# A minibinder against an RNase III domain-containing protein

The target is an RNase III domain-containing protein from the fungus Elsinoe australis, and the sequence used here may be just one domain of it. The binding site is a mostly helical surface with loops at its edges. The binder is a 68-residue miniprotein with two helices. Every structure and outcome described here is computed, and none is measured.

Target sequence: MEADKQEFINNALANLGEALDRNLVWEALQMPGSGVPNINGRSIPAGHESLALVGDRVASLIMAVDSLLDGSGMTTTIQQNYQNNDKLAAICDEAGLTACINCNPTHEGDLGGRTKKATVKALIGAAYLTDNDTEMAKKVMRKLGVLKWEPVVTVVEPDVVAGAE

Starting binder: MADDYDPDEMMAEAMEMYELFLDEQAEAEAEEDPEEARRLRRRAESVGRLLRQQLRLIEALRRRQRRQ

This is the structural model for those sequences.
Amino acid sequence: MEADKQEFINNALANLGEALDRNLVWEALQMPGSGVPNINGRSIPAGHESLALVGDRVASLIMAVDSLLDGSGMTTTIQQNYQNNDKLAAICDEAGLTACINCNPTHEGDLGGRTKKATVKALIGAAYLTDNDTEMAKKVMRKLGVLKWEPVVTVVEPDVVAGAE
Amino acid sequence: MADDYDPDEMMAEAMEMYELFLDEQAEAEAEEDPEEARRLRRRAESVGRLLRQQLRLIEALRRRQRRQ
Repeated sequence: MEADKQEFINNALANLGEALDRNLVWEALQMPGSGVPNINGRSIPAGHESLALVGDRVASLIMAVDSLLDGSGMTTTIQQNYQNNDKLAAICDEAGLTACINCNPTHEGDLGGRTKKATVKALIGAAYLTDNDTEMAKKVMRKLGVLKWEPVVTVVEPDVVAGAE
Repeated sequence: MADDYDPDEMMAEAMEMYELFLDEQAEAEAEEDPEEARRLRRRAESVGRLLRQQLRLIEALRRRQRRQ
């Protein structure tokens, strides 16, 4: 039990490439009804759902800010891909995260796309809550393919803004 | 411009985040272990910071739309 938990966390962290808080990662990996009612003394009967809400809002904020700074419309295309349910479930599978999800003990069959999507969003939320900033969340999103590997807005020069007016 | 973003829809999303913030504050206040209560309060504060950033973005978008 404890060895399995640490293996799930270690595998998820290895696939994300960032040093997220281990308790937040474990929470993000909990399918609703997984049988882990408490993490670090906190009851989580709905599993990863609150982290998924945080992650959804963080991802949307990051994309919206990028769209404001990038007049090309590239961020809108990325957001359309992000909202595609099949894309998010495929991201979960391709990143090797599906095997890290802790399931309800009575669950039979394959994990649904909703659970995979919620896990991806919950891990983005865990990244935000780990450093209380969007930078780790951006790195996780780039690693997962939710954002492009090189951020569109990194080429905005600081002194251009000061001199444009 | 960011014409594809609707500030009214983003405000509805911010209200969901506000409800999460309130729920997490209530969990922190109900928590009997002082150390875990502090962790939950910090988590709620992080959600509150995210909410504030969202509200600032909504205001910026509304200003840009008024100039069009």

The site includes the target's hydrophobic Leu53, Val54, Val58, Leu61, Ala64 and Leu68, with Arg57 among them. Nearby are a loop bearing Asn40 and Arg42, and a stretch from Tyr128 to Asn132. Each step applies one or more changes to the running best, initially the starting binder, and is judged against it. Changes such as A2Y always refer to the binder.

## The helical face and the target's Asn40

In step 1, the sequence containing A2Y, M17W and V47L is predicted to bind the target far more loosely. Before the changes, binder Met17 in helix 1 lies against target Arg57, while Ala2 in the N-terminal loop and Val47 in helix 2 only graze target Ser67 and Val54. Afterwards the model cannot place the binder reliably. All the new side chains are larger, so crowding is plausible, but none can be singled out. The starting binder stays.

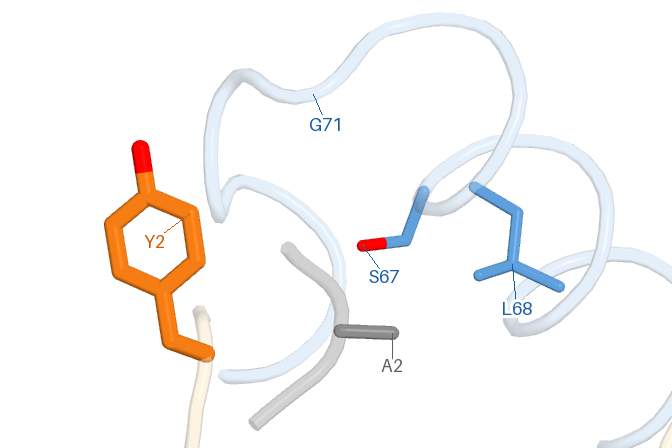
A2Y near target Ser67, Leu68 and Gly71, with the old side chain in gray, the new one in orange and target residues in blue. Throughout, dashed lines are the polar contacts of just the one model drawn; the text goes by what most predictions agree on, which may be fewer bonds.

Step 2 makes R39D in helix 2, and this form is predicted to perform worse against the target than the running best. Binder Arg39 rests against target Asn40, which the shorter aspartate hardly reaches. Binder Arg43 gains a contact with target Arg42. The reduced contact with Asn40 may be the cost in this setting, and the change is dropped.

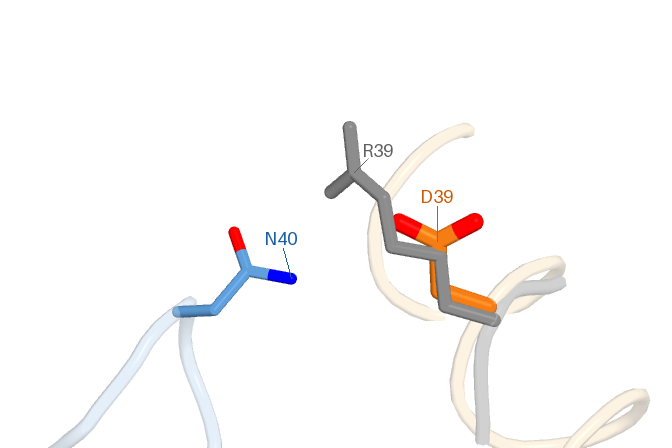
R39D beside target Asn40.

With L20A, L40F and L50M installed in step 3, the design is expected to be a far inferior binder. Binder Leu20 in helix 1 normally covers target Leu53. In helix 2, Leu40 meets target Arg42, and Leu50 sits against target Val58 and Tyr128. The variant has no dependable modelled position. Shrinking one leucine while reshaping the others probably spoils the hydrophobic fit, though the blame cannot be divided. The changes are discarded.

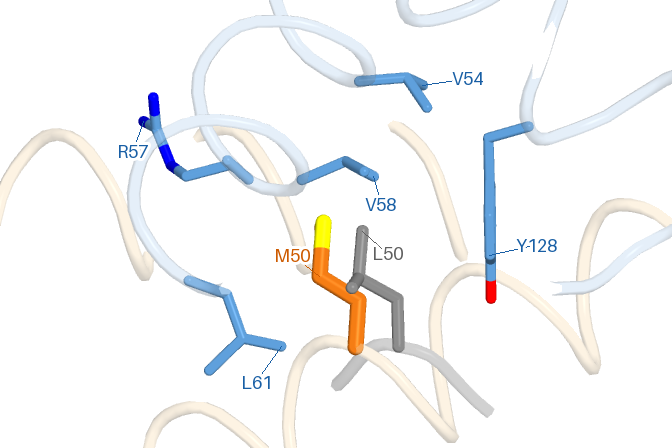
L50M among target Val54, Arg57, Val58, Leu61 and Tyr128.

## The target's Asn132 edge and Arg42 loop

In step 4, the sequence containing S46G is predicted to bind more tightly. Binder Ser46 in helix 2 hydrogen-bonds to target Asn132 and, through its backbone, to target Tyr128. Glycine keeps only the backbone bond. The backbone of binder Arg42 now bonds to Asn132, and binder Arg49 shifts from that residue's side chain to its backbone. Farther away, binder Tyr5 loses its bond to the backbone of target Met63, and binder Leu57 leaves target Ala64.

Glycine usually destabilizes a helix, but here the missing side chain may let helix 2 settle more comfortably against the target. S46G is carried forward into the running best.

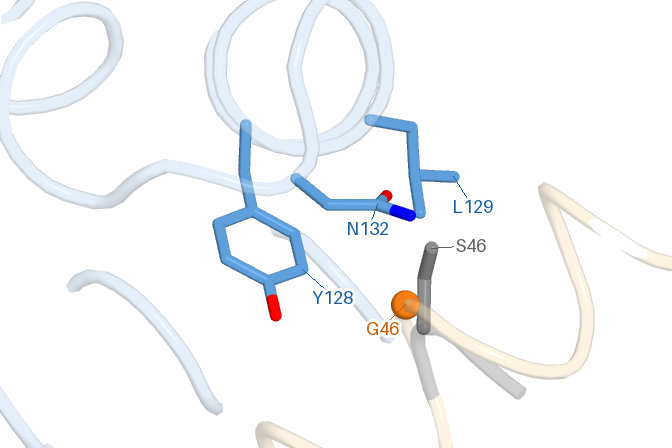
S46G beside target Tyr128, Leu129 and Asn132.

Step 5 applies R39D to the Gly46 design, and this form is predicted to perform on a par with the running best. Here binder Arg39 only brushes target Asp21, Asn23 and Asn40, so there seems to be less to lose than in step 2. Aspartate forms a hydrogen bond to Asn40, while binder Tyr5 loses one to target Gln79. The change is not kept, but it shows that a substitution's effect can depend on the rest of the design.

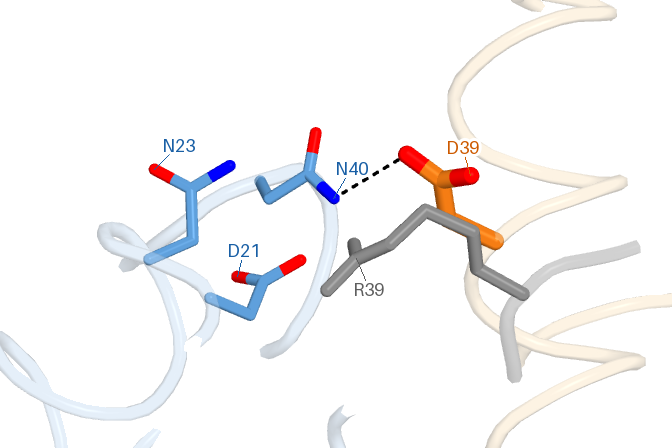
R39D near target Asp21, Asn23 and Asn40.

With M1S, E16Y and E27Q installed in step 6, the design is expected to be a roughly equivalent binder. Binder residue 1 trades a faint contact with target Thr76 for one with Ser67, and residue 16 in helix 1 skims target Leu53 as either glutamate or tyrosine. Binder Glu27, also in helix 1, gives up a salt bridge to target Arg42, and the glutamine bonds to the backbone of target Ser43. Binder Arg43 loses its bond to target Ser50. The salt bridge appears replaceable in this combination, and the running best is unchanged.

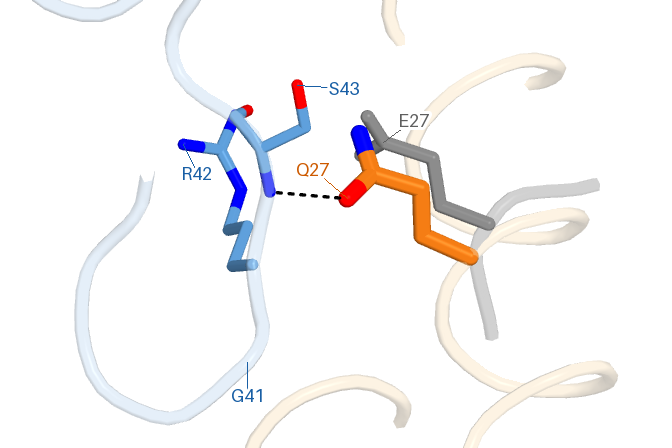
E27Q near target Gly41, Arg42 and Ser43.

## The binder's two ends

In step 7, the sequence containing P7I is predicted to bind with about the same tightness. Binder residue 7, early in helix 1, has no lasting target contact as proline or isoleucine, which probably explains the indifference. Binder Glu27 lies more closely against target Arg42, with no evident benefit. Proline stays.

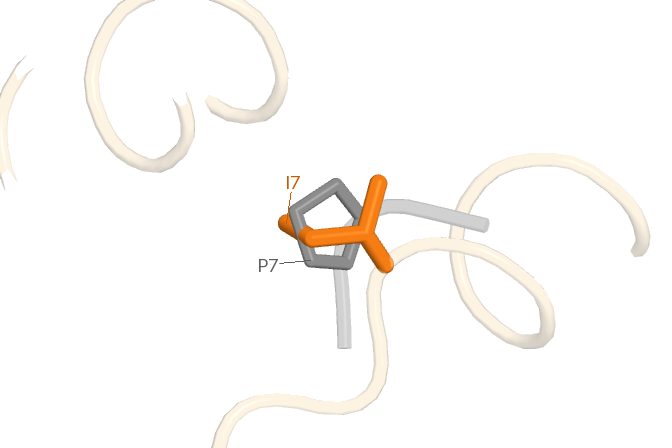
P7I, with no target residue close enough to be drawn.

Step 8 makes Y5W, E27D and L61R, a form predicted to perform worse than the running best. Binder Tyr5, in the N-terminal loop, nestles against target Ala64, Ser67 and Gln79 and hydrogen-bonds to the last of these. Binder Leu61, late in helix 2, touches target Leu68. Neither tryptophan nor arginine holds a stable contact. Binder Asp27 preserves the salt bridge to target Arg42, while binder Arg43 loses its bond to target Ser50. Weaker anchoring near the binder's ends is a possible cause, though no change is isolated. The set is dropped.

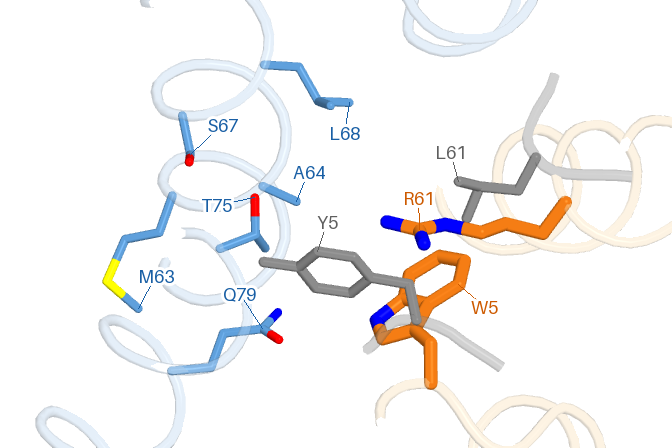
Y5W and L61R near target Met63, Ala64, Ser67, Leu68, Thr75 and Gln79.

With L61Y installed in step 9, the design is expected to be about as good a binder. Where leucine touches only target Leu68, tyrosine lies against Ala64 and Leu68 and hydrogen-bonds to their backbones. Binder Leu57 and Ala60 gain contacts with target Val65 and Leu68, respectively, but binder Glu24 loses its salt bridge to target Arg42. Added contact at this end brings no net gain, and the change is not adopted.

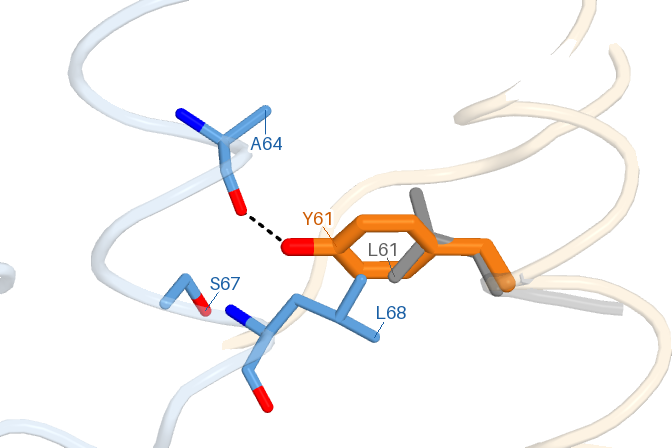
L61Y beside target Ala64, Ser67 and Leu68.

## Charged contacts and the central patch

In step 10, the sequence containing R43S is predicted to bind far more loosely. Binder Arg43 in helix 2 forms a salt bridge with target Glu27, hydrogen-bonds to target Ser50 and rests against target Leu129, despite sitting near the positive target Arg42. Serine only grazes Arg42 and Leu129. The separate salt bridge from binder Glu27 to target Arg42 also disappears. Arginine's reach and charge apparently outweigh the nearby repulsion, and it stays.

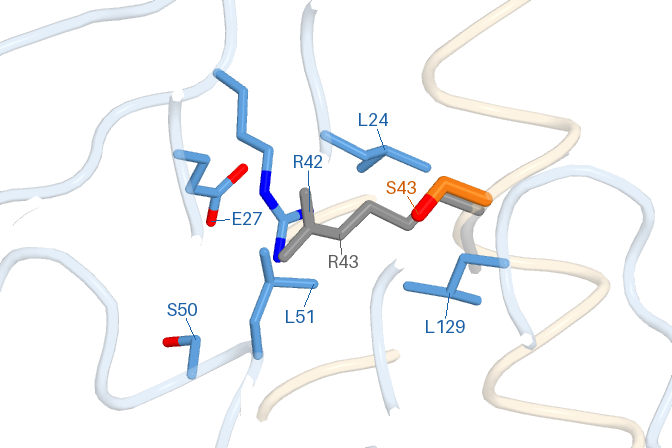
R43S among target Leu24, Glu27, Arg42, Ser50, Leu51 and Leu129.

Step 11 makes E24Y, E27W and L50Q, a form predicted to perform far worse than the running best. Binder Glu24 and Glu27 in helix 1 both pair with target Arg42, and binder Leu50 fits against target Arg57, Val58 and Tyr128. No reliable complex emerges for the variant. Replacing both acids with bulky rings could be responsible, as could putting a polar amide into a largely hydrophobic patch. The changes are discarded.

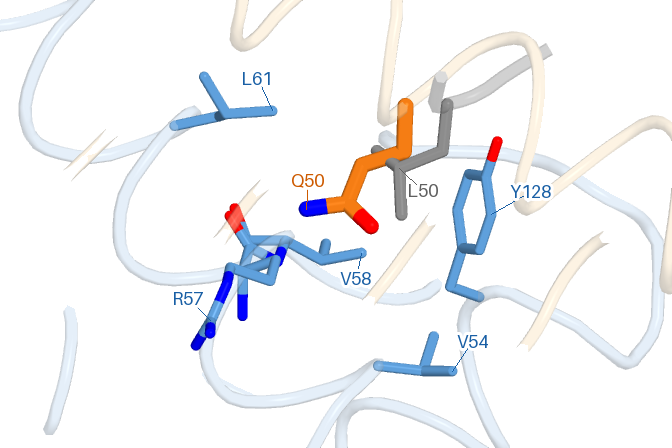
L50Q among target Val54, Arg57, Val58, Leu61 and Tyr128.

With E13K, E16D and L61V installed in step 12, the design is expected to be a superior binder. Binder Lys13 in helix 1 lies along target Arg57 as the glutamate did, although it brings like charges together. Binder Asp16 sits against target Leu53, which Glu16 only skimmed, and binder Val61 lets go of target Leu68. Elsewhere, binder Met17 gains contact with Leu53, binder Glu27 rests against target Arg42, and binder Gln54 bonds to the backbone of Arg57.

A closer fit around Leu53 and Arg57 may explain the gain, but no single change can take the credit. All three are carried forward into the running best.

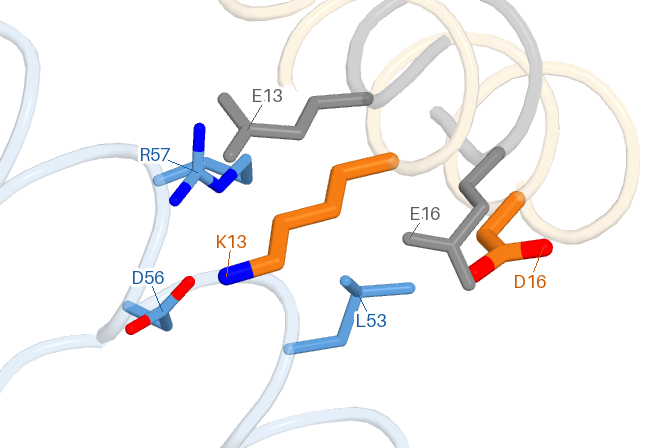
E13K and E16D near target Leu53, Asp56 and Arg57.

In step 13, the sequence containing L20F, E31D and L57Q is predicted to bind far more loosely. Binder Leu20 covers target Ser50 and Leu53, and phenylalanine extends this to Val54. Binder residue 31, in the loop between the helices, has no lasting contact in either form. Binder Leu57 in helix 2 lies against target Leu61 and Ala64, whereas glutamine meets Val65. The binder takes a different pose, perhaps pushed by the larger ring or released by the loss of a hydrophobic anchor. The set is dropped.

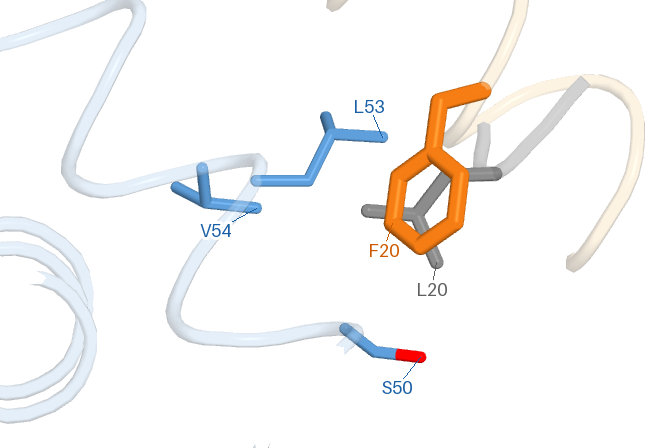
L20F beside target Ser50, Leu53 and Val54.

## Along the binder's second helix

Step 14 makes E36A, a form predicted to perform far worse than the running best. Binder Glu36, near the start of helix 2, rests against target Asn40. With alanine there, the model finds no dependable placement for the binder. That modest contact does not explain so large an effect. Glutamate stays.

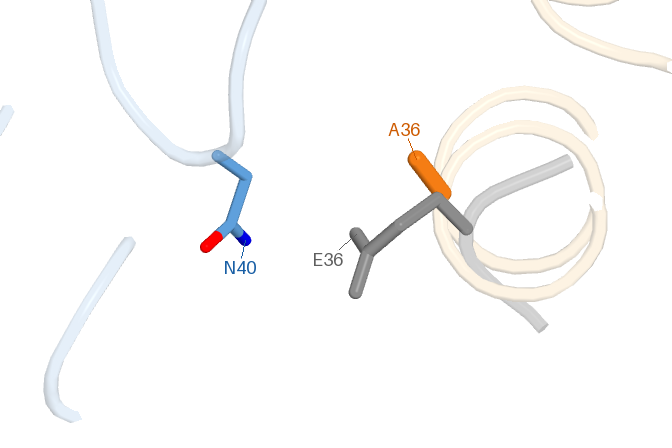
E36A beside target Asn40.

With Q53A installed in step 15, the design is expected to be a comparable binder. Binder residue 53 touches target Leu61 as either glutamine or alanine, suggesting that the amide contributes little. Binder Tyr5 gains contact with target Gln79, and binder Arg64 bonds to the backbone of target Leu68. The running best is unchanged.

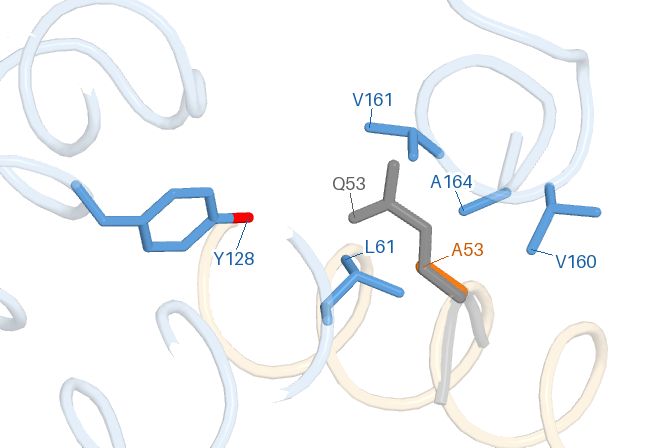
Q53A with target Leu61, Tyr128, Val160, Val161 and Ala164.

In step 16, the sequence containing L20V, E36L and R49A is predicted to bind far more loosely. Binder Val20 loses leucine's hold on target Ser50 and Leu53, while binder Leu36 keeps the contact with target Asn40. Binder Ala49 cannot make arginine's bond to the backbone of target Asn132 and merely brushes Tyr128. The pose shifts, taking binder Tyr5 off target Ala64 and binder Lys13 off target Arg57.

Binder Arg42 gains a salt bridge to target Asp131, and binder Leu57 reaches target Val65, but these evidently do not compensate. The shorter side chains at 20 and 49 are plausible causes, though position 36 is sensitive too. The changes are discarded.

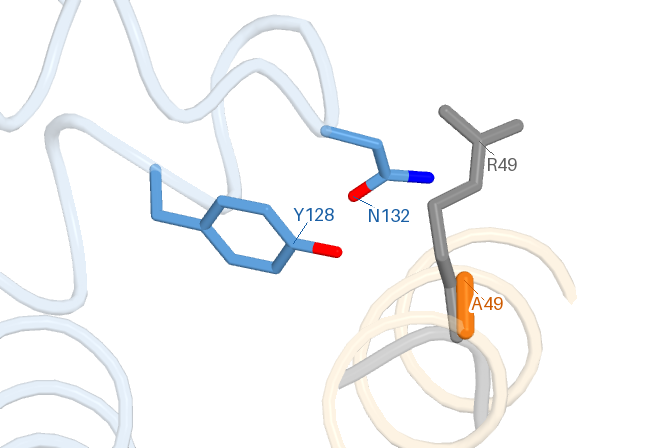
R49A near target Tyr128 and Asn132.

Step 17 makes E24Q, R42L and R64H, a form predicted to perform on a par with the running best. Binder Gln24 loses the salt bridge to target Arg42, and binder His64 loses arginine's contact with target Leu68. Binder Leu42 gives up the bond to the backbone of target Thr130 but keeps its own backbone bond to Asn132. The pose shifts, and binder Arg43 leaves target Leu129. New contacts may offset these losses: binder Met1 meets target Met63, and binder Tyr5 touches target Ile78 and bonds to the backbone of Ser60. The set is not kept.

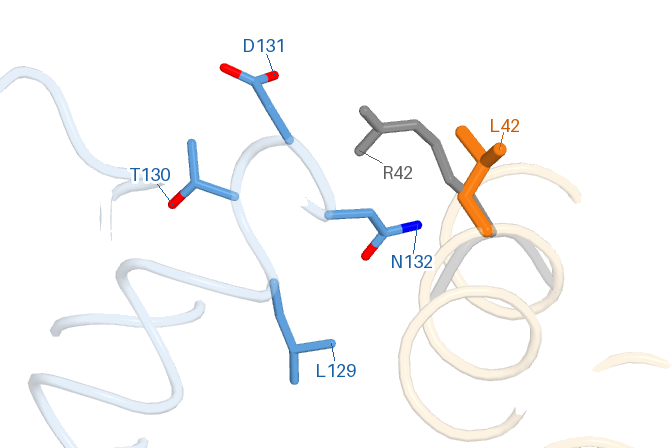
R42L near target Leu129, Thr130, Asp131 and Asn132.

## The resulting complex

The best design overall comes from step 12 and carries E13K, E16D, S46G and L61V. It is predicted to bind far better than the starting binder, and its interface is modelled with confidence.

Final binder: MADDYDPDEMMAKAMDMYELFLDEQAEAEAEEDPEEARRLRRRAEGVGRLLRQQLRLIEAVRRRQRRQ

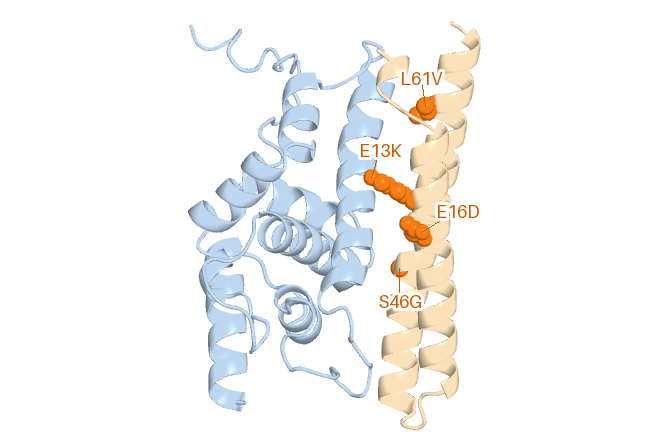
The whole final complex, with the target in pale blue, the binder in pale orange and side chains that differ from the start as orange spheres.

## What the target wants from a binder

The predictions favor a hydrophobic center, with binder Leu20 over target Leu53, binder Leu50 against target Val54, Arg57, Val58 and Tyr128, and binder Leu57 against target Leu61 and Ala64. Every variant altering one of these leucines fares far worse, though always alongside other changes. Binder Met17 and Tyr5 are worth keeping on similar evidence.

The clearest single-position preferences are in the binder's second helix: a long, positive arginine at 43 to reach target Glu27, glycine over serine at 46 beside target Tyr128, and glutamate over alanine at 36 beside target Asn40. Lys13, Asp16 and Val61 are favored as a group. Binder Arg49 supplies a bond to target Asn132, and binder Glu24 and Glu27 complement target Arg42, although either acid can become glutamine in the combinations tried.

Binder positions 7, 53 and 61 tolerate the single changes tried, and position 39 does so once Gly46 is present. The predictions argue against shortening Arg43 or Glu36, resizing the central leucines or making them polar, and replacing both acids opposite target Arg42 with bulky rings.